Client: An aspartate on a target helix takes hydrogen bonds from the backbone of a binder loop. What proteins are these?

Consultant: The target is a GNAT family N-acetyltransferase from a Paracoccaceae bacterium, and the binder is a 73-residue minibinder. Every structure and effect on binding here comes from computation, not experiment.

Client: The target sequence is: MTNPDSSLMLKQATLYDQDKIYRWLACSDATPEMLGPPTFPDAPVPTYEEFCDDYNDEAFLDHGDFRLFLIVVDQEEIGAVSYFIRDQVAELDLWIASKHNWNKGYGSSALITAIGKLKREEKVDILIIRPSARNKRAVASYQKAGFEHYNPDKHDIPQWCLTENLDYEDAVVLVQFVNDPIL

The starting design is: MKRYEIVKKMKKVLEEFKKKHPDIKLEYTAYPGGVYGGFGKVSIKFLDDDNDEESKKLKKIIAKLYKEKRKAR

This is the structural model for those sequences.
Amino acid sequence: MTNPDSSLMLKQATLYDQDKIYRWLACSDATPEMLGPPTFPDAPVPTYEEFCDDYNDEAFLDHGDFRLFLIVVDQEEIGAVSYFIRDQVAELDLWIASKHNWNKGYGSSALITAIGKLKREEKVDILIIRPSARNKRAVASYQKAGFEHYNPDKHDIPQWCLTENLDYEDAVVLVQFVNDPIL
Amino acid sequence: MKRYEIVKKMKKVLEEFKKKHPDIKLEYTAYPGGVYGGFGKVSIKFLDDDNDEESKKLKKIIAKLYKEKRKAR
């Protein structure tokens, strides 16, 4: 995109957004596509208490290693994107809250926007995202944003990217290098 | 044991280690499971060499807890 419409923006999430993010995660028509049985028994839908313990006030800080943003398109909050930074690697996560916002390029656009923000504001060399292989839509969307499957013959990334804190039994590691030339 | 209880146990183990071994430069970050519905993540970093016996013991304990977290419901 050489001159994109600037309708998609990232807005710093605050603790006032906690309840809304829970409802997006647990109580939307998109929820079964990422969480819970039958497709994702290994990634259960959290209870409100479990979510709030996890997404506490520290998760909503506007600084530090973990950042959380609302995705806004034409003044509609449509989902969330986050990143966690360790060892000059940023791990991203992405959620588009309702299916009526799917197939419009918003997932890929949100990732590209977040990556642009990371390049300007953070010292990172490597970007990763680690979805379930079962979520073929998400994987395709991430590849459209410039991610590719981790290849040990080609990519040198920290071991924790492969082994720590995986959310799914069949998680795949998708990578992008911040300064790689565009092919 | 539920995933969030395992995360709380990881944090407790790490804080107790830091108190018992203040000369070992250990940092950790606890952060949300992200928008994919994971429950709490813990990232651990030794700032110096981690080949002493106490750091090795800690790494084994934490590795076991990561394994339990993956299997938890």

Consultant: That aspartate is the target's Asp54. Mutations are always in the binder, and the partners they touch belong to the target. Each step is compared with the working design, the best so far.

Client: Step 1 is G33Y, G38N and G40R. The Gly33 and Gly40 backbones bond to Asp54, while Gly38 grazes Asp54 and Asp167.

Consultant: Predicted affinity falls sharply, and no reliable pose emerges. Glycine permits tight turns and close approach, which larger residues may prevent.

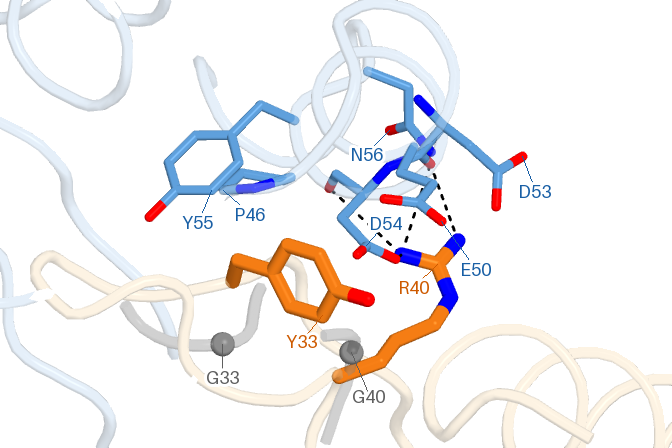
G33Y and G40R near the target's Asp53, Asp54 and Tyr55, with old side chains gray, new ones orange and target residues blue. These views use one predicted model apiece and draw its polar contacts as dashes; only those that persist from model to model count as bonds in the text.

Client: What about F39R with S43N? Phe39 rests on Pro44, Pro46 and Glu50; Ser43 touches Phe84 and hydrogen-bonds to Arg86.

Consultant: The pair scores below the working design, with an uncertain pose. Arginine may replace a ring against prolines poorly, but the two mutations cannot be separated.

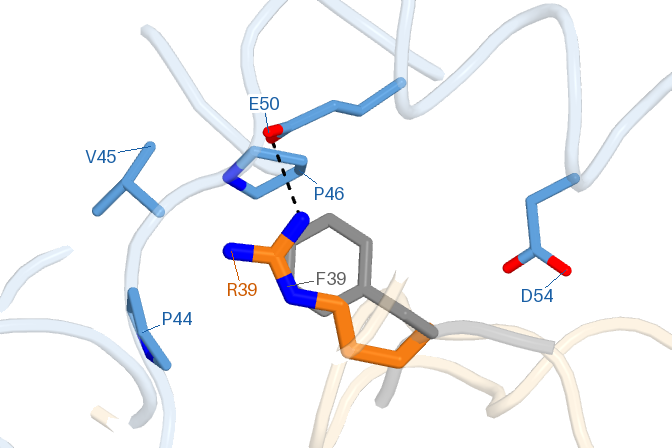
F39R beside the target's Pro44, Pro46 and Glu50.

Client: Step 3 combines K8H and T29W. Helical Lys8 hardly reaches Asp53, and Thr29, on the first strand, lies against Phe84.

Consultant: Predicted affinity rises, and both mutations join the working design. His8 hydrogen-bonds to Asp53. Trp29 spreads across Asp65, Phe84 and Arg86, also bonding to Asp65. Its broad ring probably covers surface threonine cannot reach, though histidine may share the credit.

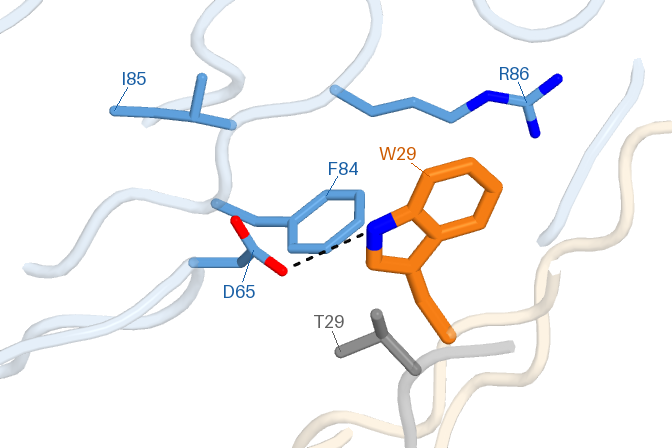
T29W with the target's Asp65, Phe84 and Arg86.

Client: And Y31M with K45D? Tyr31 sits against the target's Phe66 and Phe84. Lys45, on the second strand, touches Arg86 and forms a salt bridge with Asp87.

Consultant: That is predicted to bind much worse. Met31 keeps only Phe84, and Asp45 puts negative charge beside Asp87. Lost aromatic packing and repulsion are both plausible causes.

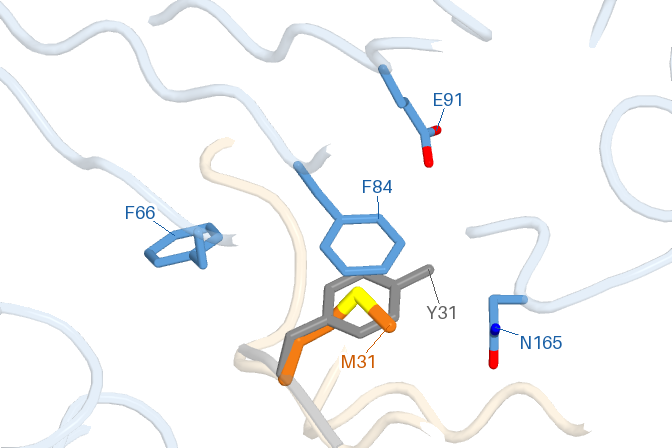
Y31M near the target's Phe66 and Phe84.

Client: Step 5 brings G34D and Y66W. Gly34 brushes Tyr55 and Asp93. The binder's Tyr66, on its second helix, leans on Asn165 and bonds to the backbones of Asn165 and Leu166.

Consultant: Predicted affinity is essentially unchanged, so neither is kept. Trp66 lies against Glu164 and Asn165 and bonds to the latter, while Asp34 sits near the like-charged Asp93. Gains and losses may cancel.

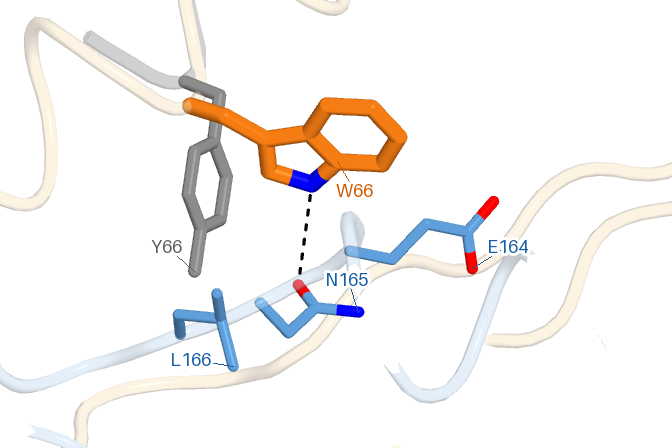
Y66W beside the target's Glu164, Asn165 and Leu166.

Client: How do Y36L and K41M fare? Tyr36, in the loop, contacts Met34, Asp93 and Tyr168 and bonds to Tyr142. Lys41 pairs with Glu91 and Asp167 and touches Asn165, close to the positive Arg130.

Consultant: They score below the working design. Leu36 meets Asp167 and Tyr168, and Met41 retains just Asn165. Losing the salt bridges may cost more than relieving repulsion from Arg130 saves.

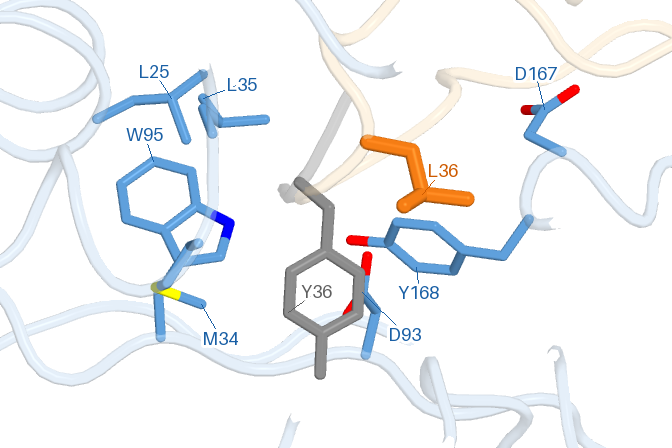
Y36L among the target's Met34, Asp93, Asp167 and Tyr168.

Client: Step 7 is P32M and G40N. Pro32 nestles against the target's Tyr55, Ala59 and Phe66, and Gly40's backbone bonds to Asp54.

Consultant: Predicted affinity drops steeply, leaving no trustworthy pose. Proline's rigidity and glycine's unusual backbone angles may both help shape this loop.

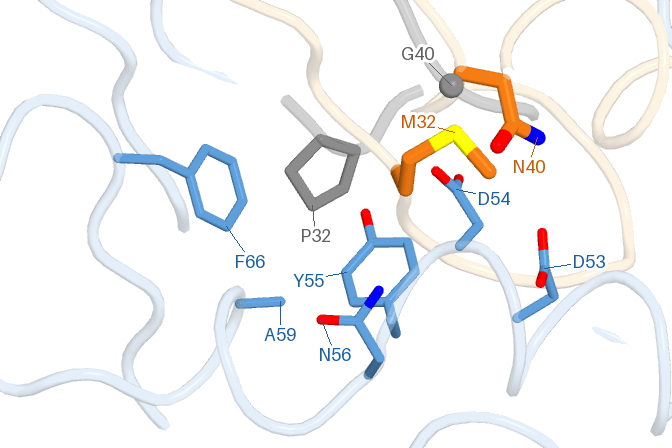
P32M and G40N laid onto the earlier pose, near the target's Asp54, Tyr55, Ala59 and Phe66.

Client: What of H8K, G33Y and Y36M? His8 bonds to Asp53, Gly33 to Asp54, and Tyr36 to Tyr142 while touching Met34, Asp93 and Tyr168.

Consultant: This variant is predicted to bind worse. Lys8 forms a salt bridge with Asp53 and Met36 touches Asp167, but Tyr33 only skims Asp54 and Tyr55. The lost backbone bond at position 33 is a reasonable suspect.

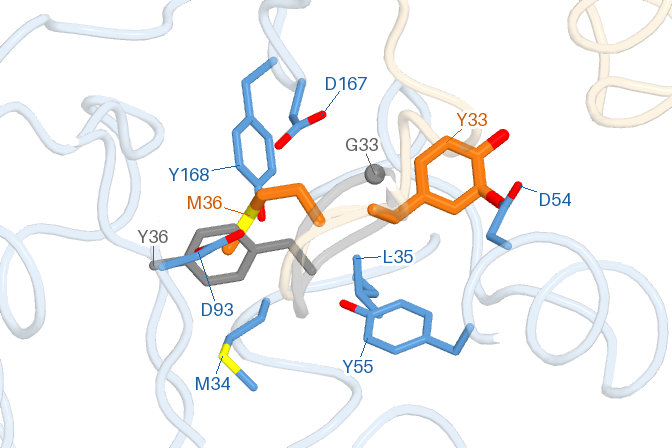
Y36M and G33Y with the target's Met34, Asp54, Tyr55 and Asp167.

Client: Step 9 makes Y31E, V42I and Y66F. Tyr31 contacts the two target phenylalanines, Val42's backbone bonds to Asn165, and the binder's Tyr66 bonds to the Asn165 and Leu166 backbones.

Consultant: It scores far below the working design. Ile42 preserves its bond, but Glu31 loses the target's Phe66 and approaches the acidic Glu91. The binder's new Phe66, lacking a hydroxyl, scarcely meets Asn165. Both tyrosine replacements could contribute.

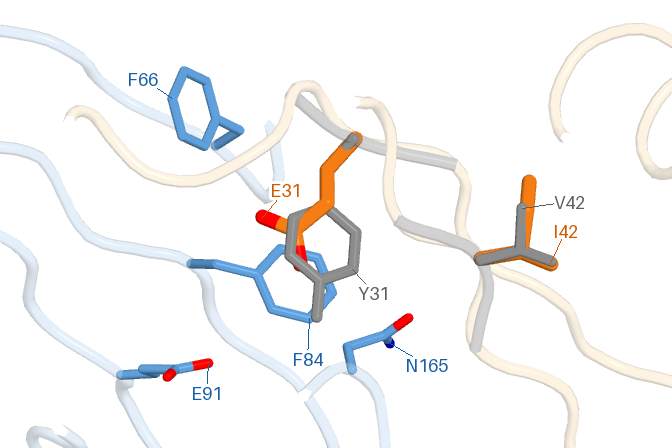
Y31E and V42I near the target's Phe66, Phe84, Glu91 and Asn165.

Client: Then H8Q, P32V and K41P? His8 bonds to Asp53, Pro32 sits by Tyr55, Ala59 and Phe66, and Lys41 pairs with Glu91 and Asp167.

Consultant: Predicted affinity falls a long way, and the binder cannot be placed with confidence. Valine lacks proline's constraint, while proline at 41 removes a charge and may distort the strand.

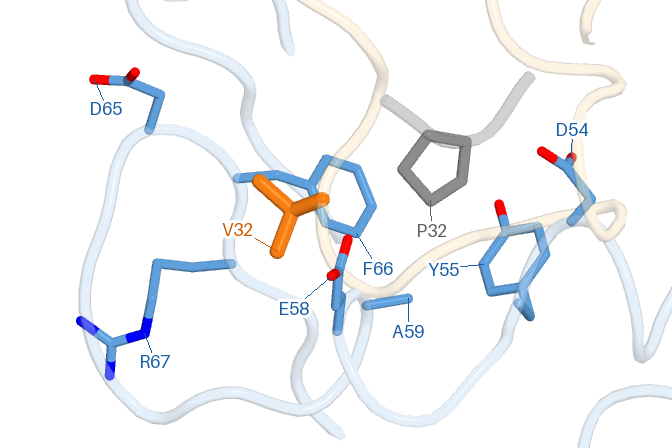
P32V laid onto the earlier pose, beside the target's Tyr55, Ala59 and Phe66.

Client: Step 11 pairs I44V with K45N. Ile44's backbone bonds to Arg86, and Lys45 lies along Arg86 and Asp87, bridging to the latter.

Consultant: The result scores below the working design. Val44 keeps the backbone bond, whereas Asn45 hardly reaches either partner. That points toward the missing salt bridge.

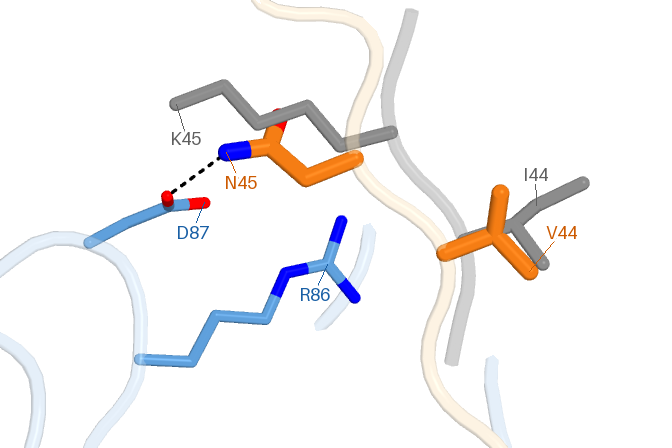
K45N and I44V beside the target's Arg86 and Asp87.

Client: How about Y31F, K41A and K45L? Tyr31 meets the target's Phe66 and Phe84, Lys41 pairs with Glu91 and Asp167, and Lys45 with Asp87.

Consultant: Binding is predicted to be much worse, with no dependable pose. Removing both lysines from an acidic surface could explain it, so this says little about phenylalanine at 31.

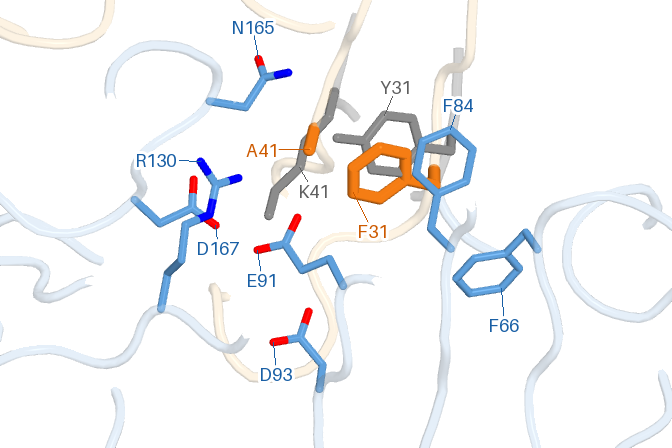
Y31F and K41A near the target's Phe66, Phe84, Glu91 and Asp167.

Client: Step 13 combines Y36M and I44V. Tyr36 touches Met34, Asp93 and Tyr168 and bonds to Tyr142; Ile44's backbone bonds to Arg86.

Consultant: This scores above the working design, and both are carried forward. Met36 contacts Ala43 and Asp167, and Val44 retains its bond. In the binder loop, Val35 now reaches Met34, Gly38 bonds to Asp54, and Phe39 meets Pro44. A slimmer residue at 36 may let the loop settle, though leucine brought no gain alongside K41M. Both mutations also appeared in lower-scoring variants, so their companions evidently matter.

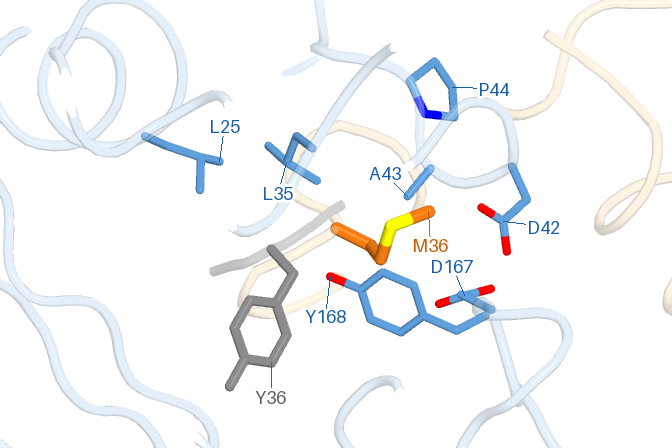
Y36M with the target's Ala43, Asp167 and Tyr168.

Client: What happens with P32W, G38K and F39Y? Pro32 touches Tyr55, Ala59 and Phe66. The Gly38 and Phe39 backbones bond to Asp54, and Phe39's ring lies by Pro44, Pro46 and Glu50.

Consultant: Predicted affinity plunges, and the pose is unresolved. The added bulk may crowd the loop away from Asp54.

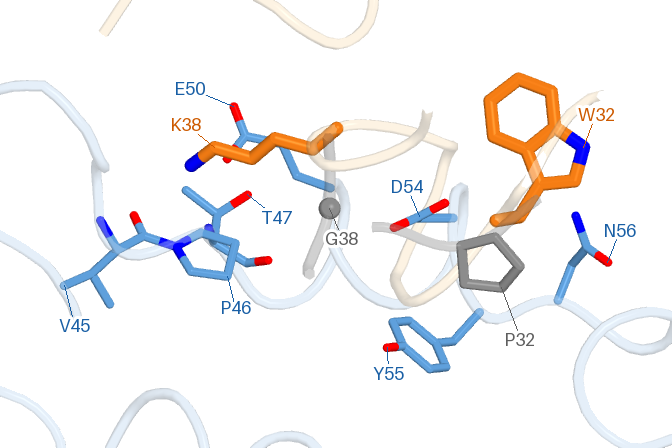
G38K and P32W laid onto the earlier pose, near the target's Glu50, Asp54 and Tyr55.

Client: Step 15 is R3Y, P32T and G40R. Arg3 touches Pro44 and bonds to Asp42's backbone, Pro32 has its usual partners, and Gly40 just grazes Asp54.

Consultant: It scores far below the working design, without a credible pose. Positions 32 and 40 again change together, suggesting a disturbed loop without isolating either.

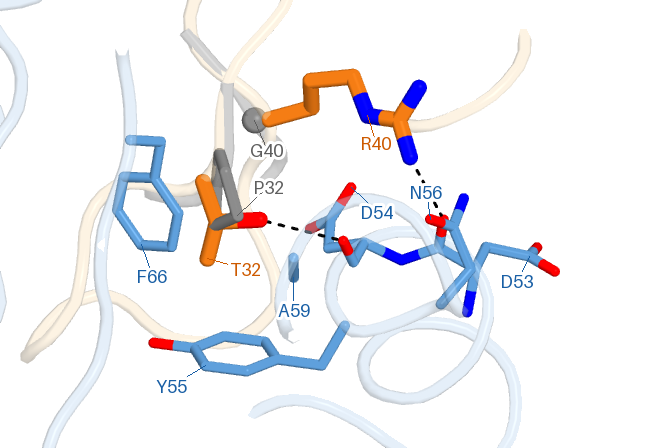
P32T and G40R near the target's Asp54, Tyr55, Ala59 and Phe66.

Client: And R3N, M36V and K69G? Arg3 contacts Asp42 and Pro44, Met36 lies against Ala43 and Asp167, and helical Lys69 brushes Asn165.

Consultant: These are predicted to bind better and are kept. Val36 adds Leu35 to methionine's partners, and the binder's Arg70 bonds to Leu166's backbone. Asn3 and Gly69 make no lasting contact, while His8 loses Asp53 and Lys41 loses Glu91. Compact valine may fit well, but the contacts do not fully explain the gain.

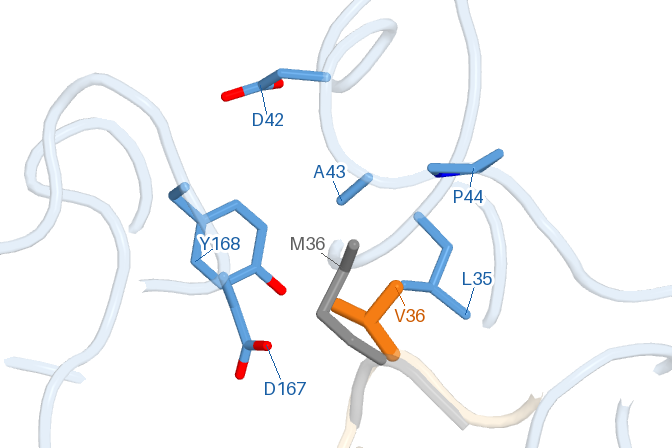
M36V with the target's Leu35, Ala43 and Asp167.

Client: Which design comes out best overall?

Consultant: That one, carrying R3N, K8H, T29W, Y36V, I44V and K69G. It scores far above the start, with a confidently predicted interface.

Its sequence is: MKNYEIVHKMKKVLEEFKKKHPDIKLEYWAYPGGVVGGFGKVSVKFLDDDNDEESKKLKKIIAKLYKEGRKAR

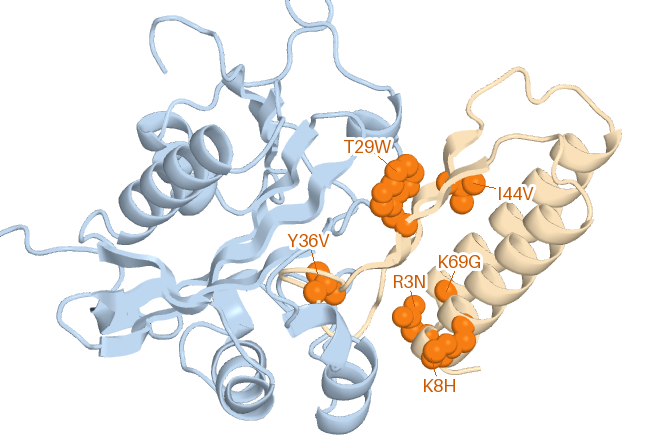
The final complex, with the target pale blue, the binder pale orange and side chains that differ from the start as orange spheres.

Client: So what does this target want from a binder?

Consultant: The predictions favor a loop whose backbone bonds to the target's Asp54 and Tyr55, with binder glycines at 33, 38 and 40, proline at 32 and phenylalanine at 39. They favor Trp29 and Tyr31 over the target surface around Phe66 and Phe84, and a compact hydrophobic residue at 36, near Leu35 and Ala43. On the binder's second strand, they favor Lys41 facing Asp167, Lys45 facing Asp87, and the backbone bond from Val42 to Asn165.

Since mutations always came in groups, individual preferences remain inferences. The predictions argue against replacing Pro32, enlarging glycines 33, 38 and 40, removing those lysines, or putting acidic side chains at 31 and 45, beside the target's Glu91 and Asp87.